The target was a Rap1a immunity protein domain-containing protein from a Sphingomonadales bacterium, and the sequence used may be just one domain of it. The site was a largely hydrophobic helical surface with adjoining loops, and the binder was an antibody Fv. All structures and binding effects here were computed rather than measured, so they may be mistaken.

Target sequence: MPVIRRLGWAAGLVLLAVALPAQAMPVSEFLKRWERLGTLGQMAGLDPDGAALTSELRGIVEGFRIDVDAGAKASKPIACPPPKGEAQLASGPLIAYLGGLSPTEQEAELKPALYAYLIKLYPCPAA

Starting binder: VH: QVQLVQSGAEVKKPGSSVKVSCKSSGGKSDDQKRSWVRQAPGQGLDWMGGIFKILLFTAYAQKFQGRVTISADIFSNTAYMELNSLTSEDTAVYFCARLDPIDGQFVMAVWGQGTTVTVSS VL: QSALTQPPAVSGTPGQRVTISCSGSDSKDRIKHVNWYQQFPGTAPKLLIYSNTKRSSVVPDRFSGSKSGTSASLAISGLQSEDEAEYYCAAVDRSGKHFVFGGGTQLTVL

The two are predicted to dock like this:
Amino acid sequence: MPVIRRLGWAAGLVLLAVALPAQAMPVSEFLKRWERLGTLGQMAGLDPDGAALTSELRGIVEGFRIDVDAGAKASKPIACPPPKGEAQLASGPLIAYLGGLSPTEQEAELKPALYAYLIKLYPCPAA
Amino acid sequence: QVQLVQSGAEVKKPGSSVKVSCKSSGGKSDDQKRSWVRQAPGQGLDWMGGIFKILLFTAYAQKFQGRVTISADIFSNTAYMELNSLTSEDTAVYFCARLDPIDGQFVMAVWGQGTTVTVSS
Amino acid sequence: QSALTQPPAVSGTPGQRVTISCSGSDSKDRIKHVNWYQQFPGTAPKLLIYSNTKRSSVVPDRFSGSKSGTSASLAISGLQSEDEAEYYCAAVDRSGKHFVFGGGTQLTVL
């Protein structure tokens, strides 16, 4: 039996098992699920799509805040949102922005599209 | 252990607007759904609307449609309710509530202390 | 068009059992999951009963809920002076999108 160095093989196996991430969600798929959840009324949060979209958005928003902080430390901020607890969003403008993208843009990944929206919403002052 | 803390009392003139905040003091990130309920003096409870915070779904009672906006801060555990075009009939205590998923429904399990809004000329 | 009808007032003496009704106003208004809230003057409502019959934590077992068809009831046995409060039923409307409250019932303990 090839005793592949268990350290390298175990690391490789762990990476393969862990590094098979969920496919990046296209804007079109997000909008489709979001619209369907809206028809469920008060039960939307109990539907599996509710959990999936919540997880996707939370991950993107958390990543956005990390990237903003990193940019600020490097004196090259990607956006200038208000302090935590002072930024407010409503669904209408966000959904309108995503829905207004072209069909080609809607087949692209949600994360970059949401970043573009947040950067546009929270521009940094010119130097 | 989780409490909802609302912004303080407000006195407003007719025709203006009011915005009430509702923040979870427990800091739990799994707080997903808030509702707003008002109670005029001597009257019953009147559901105004609610929001799924991260998903930003809103629903409004027909009575308030067009005048109320419920929003959330996607970076924190804070929700807001803004009511426009105030009249003296909007004088009330405004409560927020956290909704918990139980038995295939959401219930208003945790309530804020209430925010008194007085509308007078 | 109150979707949920409650009597405006009920009363009882200590030790008695009282009931508070909650009924739909339209034959098509089916109430599936009725919740009950207790409210003392100057305070926020408190969840007593959820899912028609289940007590919220720390609620004494002398509080009970029931449901039959378009009607629900809150029963309080062994009535105590501290039970004097306003009681509200609540449910989700037929659309599934809106919460509605009953008009409230003032309980007086004589």

Heavy and light chain residues carry the prefixes H: and L:, and target residues have none. Numbering runs sequentially along each chain rather than following an antibody scheme.

At the start, CDR-H2 lay against the helices around W34, L37, L53 and L57. CDR-H1, CDR-H3 and CDR-L3 gathered around the stretch from G41 to L46, especially Q42, while the heavy framework met V61 and the loop from A87 to A90. A script chose the changes, and each trial was built on and compared with the parent sequence, meaning the best design so far.

## Trial 1: H:Q105

The H:Q105->A change seemed to hurt predicted binding. This CDR-H3 glutamine had grazed M43 and L46, and alanine reached only L46. Nearby, L:V92 shifted from Q42 to M43, and H:K33 gained a hydrogen bond to the Q42 backbone. The longer side chain may have helped seat this edge of the interface, though such light contacts explained little. Glutamine stayed.

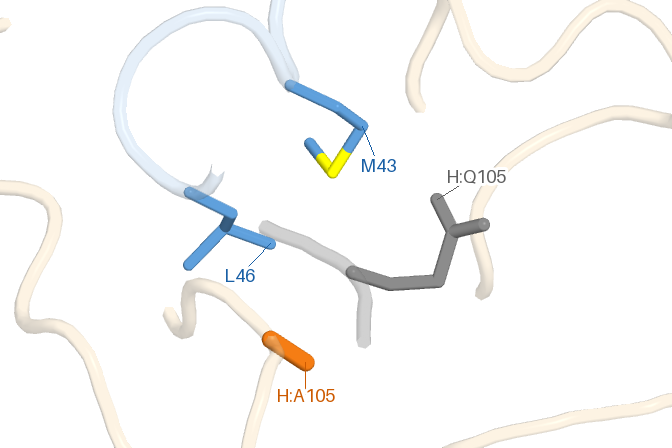
H:Q105->A beside M43 and L46, with the old side chain gray, the new one orange and target residues blue. Dashes in these pictures mark polar contacts in a single prediction; some don't hold up in repeat predictions, and the text doesn't count them.

## Trial 2: H:F57

H:F57->L appeared to improve binding to the target in the model. The CDR-H2 phenylalanine had rested against W34, L37, G38 and A44, whereas leucine held just W34 and L37. A smaller, more flexible hydrophobe may have fitted that helix more comfortably than a rigid ring. The variant became the parent sequence.

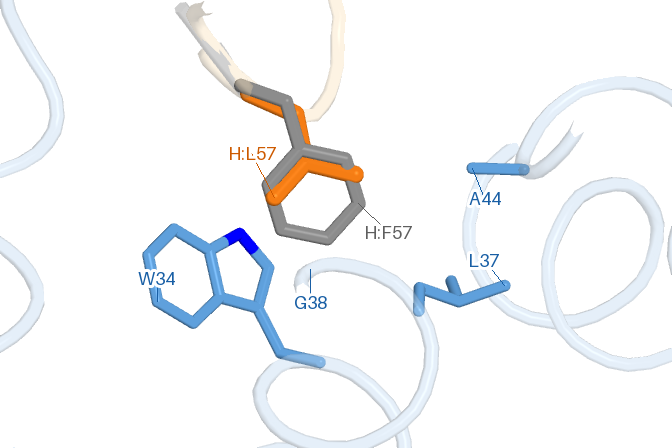
H:F57->L with W34, L37, G38 and A44.

## Trial 3: L:I31

For L:I31->V, the computed call was that binding stayed about flat. Neither residue at this CDR-L1 position made lasting contact with the target, so removing a methylene group presumably mattered little. The change was not kept.

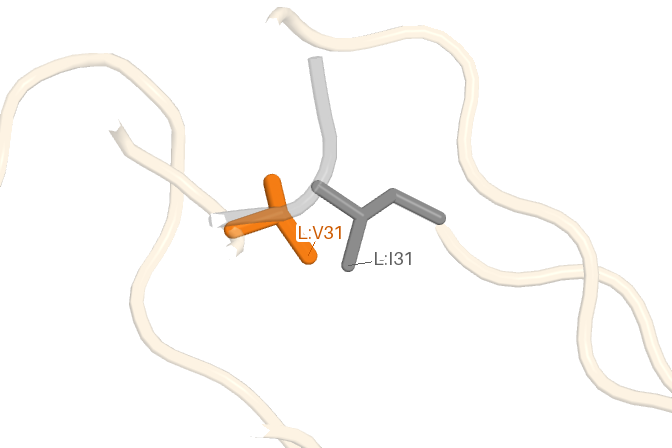
L:I31->V, with no target residue near enough to draw.

## Trial 4: H:F52

The H:F52->S variant was predicted to lose a great deal of affinity. The CDR-H2 ring had lain on G45, serine found no stable partner, and H:L56 also lost touch with A90. Glycine leaves an exposed patch of backbone that a flat ring can cover, and serine was probably too small and polar to do so. Phenylalanine was retained.

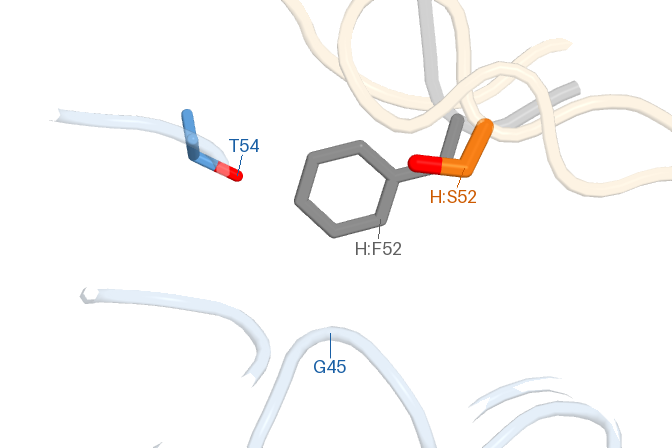
H:F52->S near G45 and T54.

## Trial 5: CDR-H1 and CDR-H2

H:K33->P/H:I54->L/H:L55->P was computed to be unfavorable against the target. H:P33 gave up the lysine's hydrogen bond to Q42, and H:L54 only brushed T54 where isoleucine had engaged T54 and L57. H:P55 moved from L53 to L89 and lost the backbone hydrogen bond to W34, a bond that proline, lacking an amide hydrogen, could not donate.

H:F52 also left G45 for Q42, and H:L56 left L89 and A90 for W34. This suggested a displaced loop, for which a new salt bridge from H:D31 to R58 apparently did not compensate. No single change could be blamed, and none was kept.

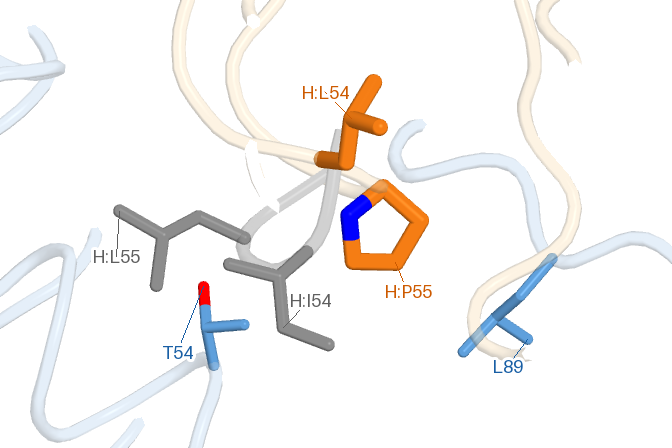
H:L55->P and H:I54->L with T54 and L89, the old binder laid onto the new pose.

## Trial 6: H:G104

The H:G104->Y change seemed to do little to predicted binding. Like glycine, tyrosine only skimmed M43 and L46. This CDR-H3 position evidently had room for a ring but offered it little to bury against. The parent sequence stood.

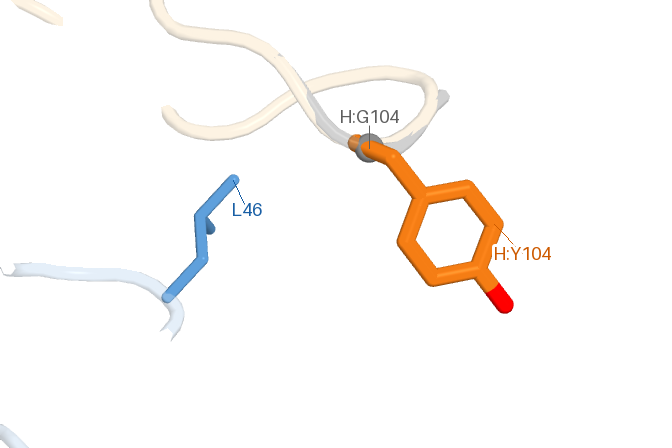
H:G104->Y beside L46.

## Trial 7: CDR-H1, CDR-H3 and CDR-L3

H:D31->N/H:G104->K/L:V92->L appeared to improve modelled binding. Position H:31 had no persistent contact before or after, H:K104 stayed at the fringe of M43 and L46, and L:L92 leaned on Q42 as valine had. H:F106 newly reached Q42.

The set raised the binder's net charge and may have tightened the fit around Q42, but the contacts did not single out a cause. All three changes were carried forward.

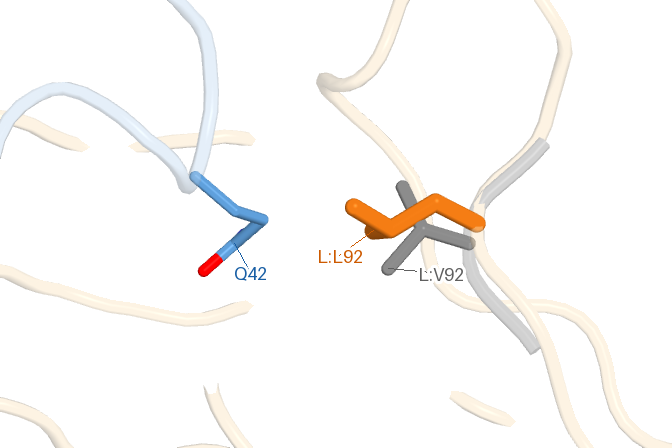
L:V92->L next to Q42.

## Trial 8: CDR-H2 and CDR-L3

For H:L55->W/H:L56->F/L:G96->S/L:F99->L, the prediction was that binding fell sharply. The two CDR-H2 positions roughly traded surfaces. H:W55 left L53 and its backbone bond to W34 for L89, A90, S91 and L94. H:F56 left L89, A90 and its backbone bond to S91 for F30, W34, L53, L57 and I95.

The hold on Q42 loosened too: L:S96 lost glycine's backbone pairing with it, L:L99 scarcely reached it, and H:K33 and H:F106 let go. H:F52 slid from G45 to Q42, and L:K97 gained a bond to the T39 backbone. The new aromatic contacts seemingly did not repay the lost hydrogen bonds, although the changes could not be separated. All were dropped.

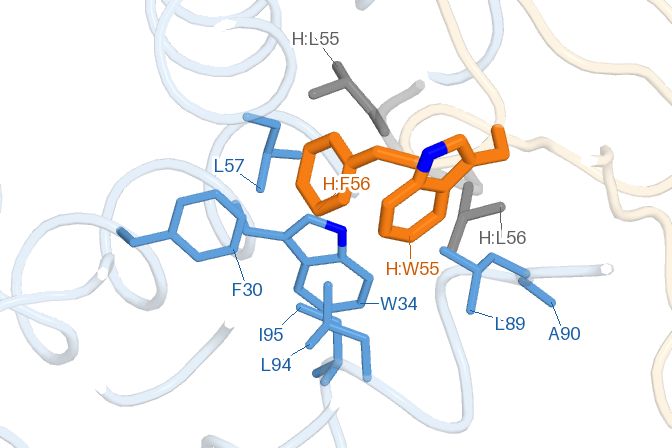
H:L56->F and H:L55->W among F30, W34, L57, L89, A90, L94 and I95.

## Trial 9: H:L56, H:L57 and L:G96

The H:L56->I/H:L57->P/L:G96->Y variant was expected to lose much of its affinity. The model could not place it reliably, so its contacts were unknown. In the parent sequence, H:L56 had met L89, A90 and S91, H:L57 had covered W34 and L37, and L:G96 had paired with the Q42 backbone. Branching near the backbone, a proline and the loss of a glycine could each have distorted a contact loop. The set was discarded.

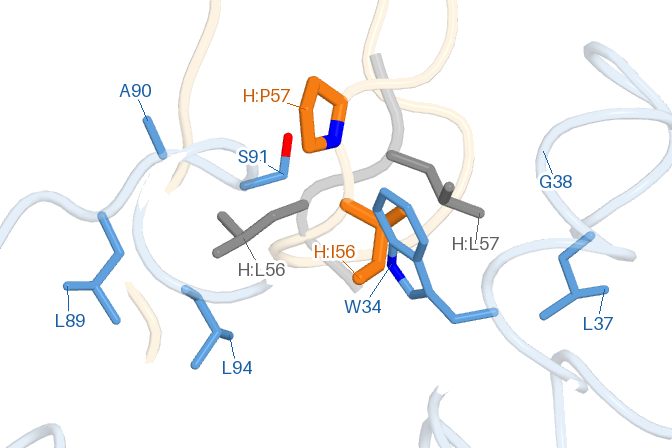
H:L56->I and H:L57->P laid onto the earlier design's pose, with W34, L37, G38, L89, A90, S91 and L94.

## Trial 10: L:F99

L:F99->Y had essentially no predicted effect on binding to the target. Both CDR-L3 rings sat against Q42, so the added hydroxyl seemed merely tolerated. H:K33 picked up a bond to the Q42 backbone without evident benefit. Phenylalanine stayed.

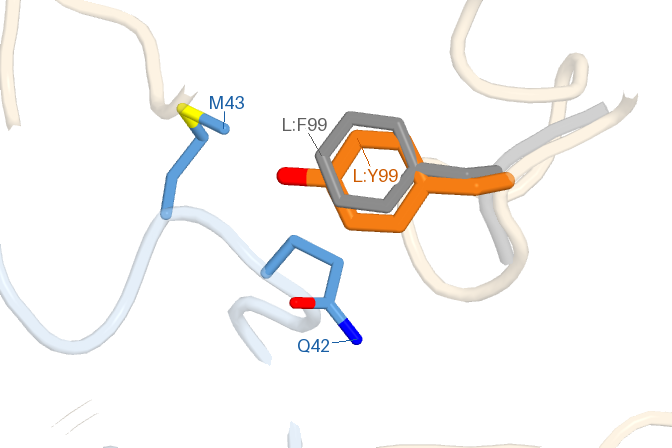
L:F99->Y beside Q42 and M43.

## Trial 11: CDR-H2 and CDR-H3

The H:F52->H/H:L57->V/H:L99->I change seemed to hurt predicted binding badly. H:H52 abandoned G45 to touch and hydrogen-bond with T54. H:V57 still met W34 and L37, and H:I99 remained marginal at Q42. H:K33 gained a bond to the Q42 backbone and H:F106 reached M43, while H:L56 lost A90.

The loss of G45 and A90 echoed the serine variant in trial 4, making H:52 the likeliest culprit, though it was not isolated here. The parent sequence was unchanged.

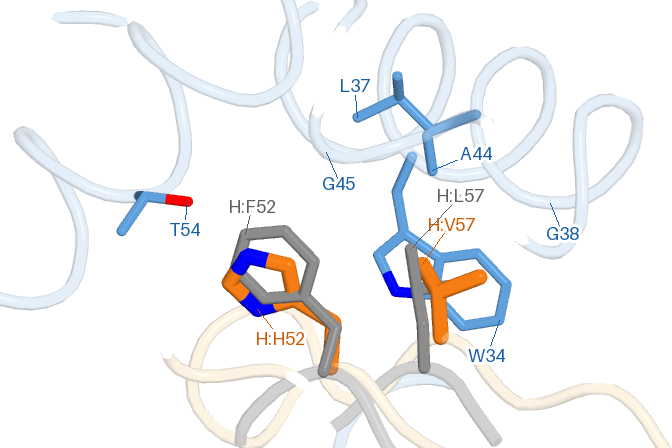
H:L57->V and H:F52->H with W34, L37, G38, A44, G45 and T54.

## Trial 12: H:L56, H:L99 and L:F99

H:L56->I/H:L99->V/L:F99->P appeared to impair computed binding severely. No trustworthy pose emerged. The changes replaced the leucine lying along L89 to S91, a marginal CDR-H3 neighbor of Q42, and the CDR-L3 ring against Q42. Isoleucine at H:56 was shared with trial 9 and so was suspect, but both sets also introduced a proline. Nothing was carried forward.

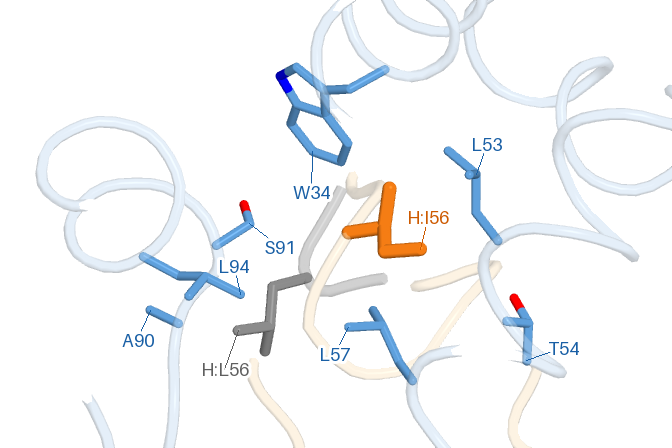
H:L56->I with W34, L53, T54, L57, A90, S91 and L94.

## Trial 13: The heavy chain loops

For H:K33->Q/H:I54->M/H:L55->I/H:F106->P, the computed call was that binding went up. H:Q33 hydrogen-bonded to the backbone of Q42 and G45, where lysine had bonded only to Q42. H:M54 kept T54 and L57 and extended to R58. H:I55 preserved the backbone bond to W34 and the L53 contact while adding nonpolar contact with W34 and L57. H:P106 kept Q42 and L46 and exchanged G45 for M43.

H:F52 also spread onto A44 and G50, and H:L99 closed on Q42, although H:L56 lost A90. Fuller coverage of the helices with the backbone bonds intact plausibly explained the gain. The credit belonged to the whole set, which became the parent sequence.

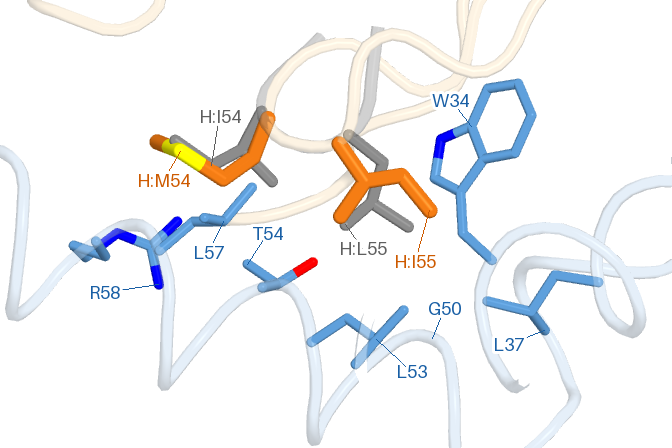
H:L55->I and H:I54->M with W34, L37, G50, L53, T54, L57 and R58.

## Trial 14: L:S56

The L:S56->P variant was predicted to keep about the same affinity. This CDR-L2 position stayed clear of the target with either residue, which probably explained why a stiffer backbone made little difference. Serine was retained.

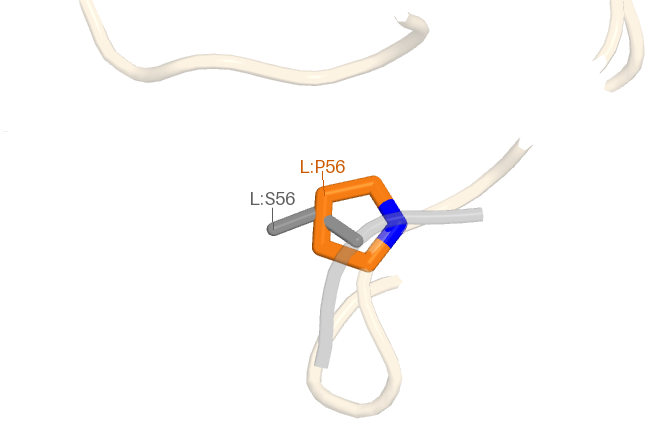
L:S56->P, with no target residue close enough to show.

## Trial 15: CDR-H2, CDR-H3 and CDR-L3

H:I55->M/H:P101->D/L:G96->D/L:K97->R was modelled as strongly unfavorable against the target. H:M55 kept isoleucine's contacts and added L37 and T54. L:R97 stayed with G41 and the Q42 backbone while reaching L40 and the T39 backbone, and H:W47 met Q42.

However, H:D101 put a charge against hydrophobic L46, where proline had been, and L:D96 lost glycine's backbone pairing with Q42. Contacts of H:S71 with A90, H:I74 with V61 and H:Q105 with M43 also disappeared. The aspartates were plausible but unproven causes, and the set was dropped.

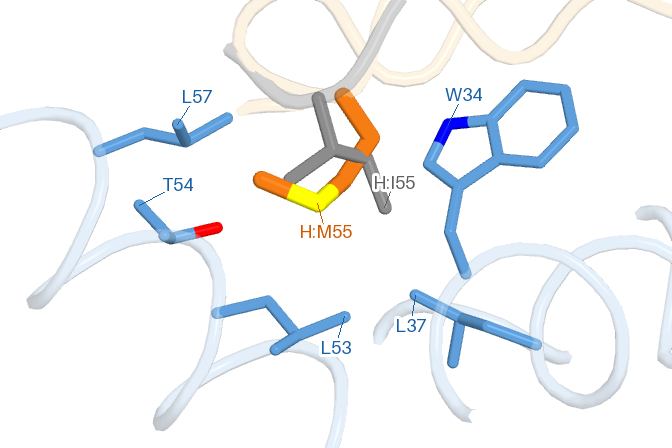
H:I55->M with W34, L37, L53, T54 and L57.

## Trial 16: CDR-H2 and CDR-L3

The H:L56->H/L:L92->N/L:K97->T change seemed to help predicted binding. H:H56 lay against S91 and G92, giving up leucine's L89 contact and backbone bond to S91. Backbone bonds to S91 came instead from H:K53 and framework H:A72, and H:D73 settled against Q88. L:N92 touched Q42 more lightly than leucine had, while L:T97 preserved the G41 contact and the backbone bond to Q42.

H:K19 lost its bond to Q88, H:I55 lost L57 and H:S71 lost A90. A polar ring may have suited the start of the helix at S91 and allowed a better backbone pairing, but no change was tested alone. All three were kept.

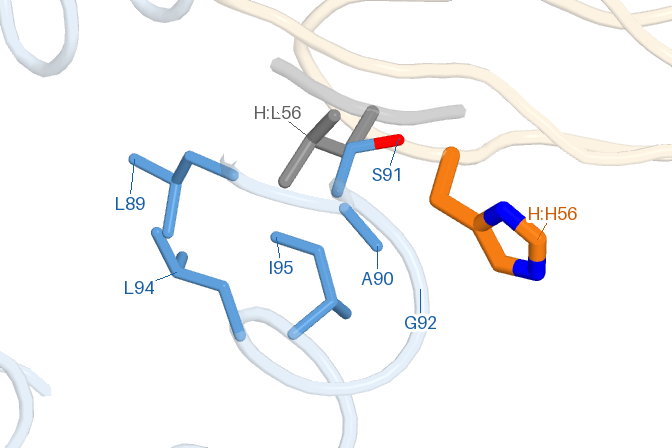
H:L56->H with L89, A90, S91, G92, L94 and I95.

## The resulting design

The best design overall came from trial 16 and also carried the changes from trials 2, 7 and 13. It was predicted to bind far better than the starting antibody, with a confidently modelled interface.

Final binder: VH: QVQLVQSGAEVKKPGSSVKVSCKSSGGKSDNQQRSWVRQAPGQGLDWMGGIFKMIHLTAYAQKFQGRVTISADIFSNTAYMELNSLTSEDTAVYFCARLDPIDKQPVMAVWGQGTTVTVSS VL: QSALTQPPAVSGTPGQRVTISCSGSDSKDRIKHVNWYQQFPGTAPKLLIYSNTKRSSVVPDRFSGSKSGTSASLAISGLQSEDEAEYYCAANDRSGTHFVFGGGTQLTVL

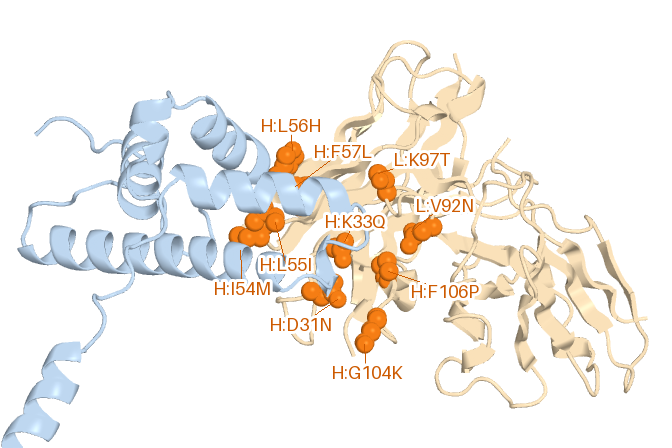
The final complex, with the target pale blue, the binder pale orange and side chains that differ from the start as orange spheres.

## What the predictions favored

CDR-H2 carried the core of the interface, and the clearest evidence came from single changes there: phenylalanine over serine at H:52, covering G45, and leucine over phenylalanine at H:57, against W34 and L37. Combined changes favored flexible methionine at H:54 along T54, L57 and R58, aliphatic isoleucine at H:55 with its backbone bonded to W34, and histidine at H:56 beside S91 and G92. The heavy framework extended this surface, with H:A72 and H:I74 pairing with the backbone of S91 and L89, and H:F75 covering V61.

Around Q42, the predictions favored hydrogen bonds involving backbone, from glutamine at H:33 and the main chain of L:97, together with an aromatic ring at L:99. Nonpolar prolines at H:101 and H:106 lay against L46, and glutamine was preferred to alanine at H:105. The changes tried alone at L:31, L:56 and H:104 made little difference.

The predictions argued against small or polar replacements for H:F52. Less certainly, since these appeared only in combinations, they disfavored proline at H:55 or H:57, large aromatics at H:55 and H:56 together, isoleucine at H:56, aspartate against L46, and replacing L:G96. Added contacts alone were a poor guide when the cover over G45 or the backbone bonds to W34 and Q42 were lost.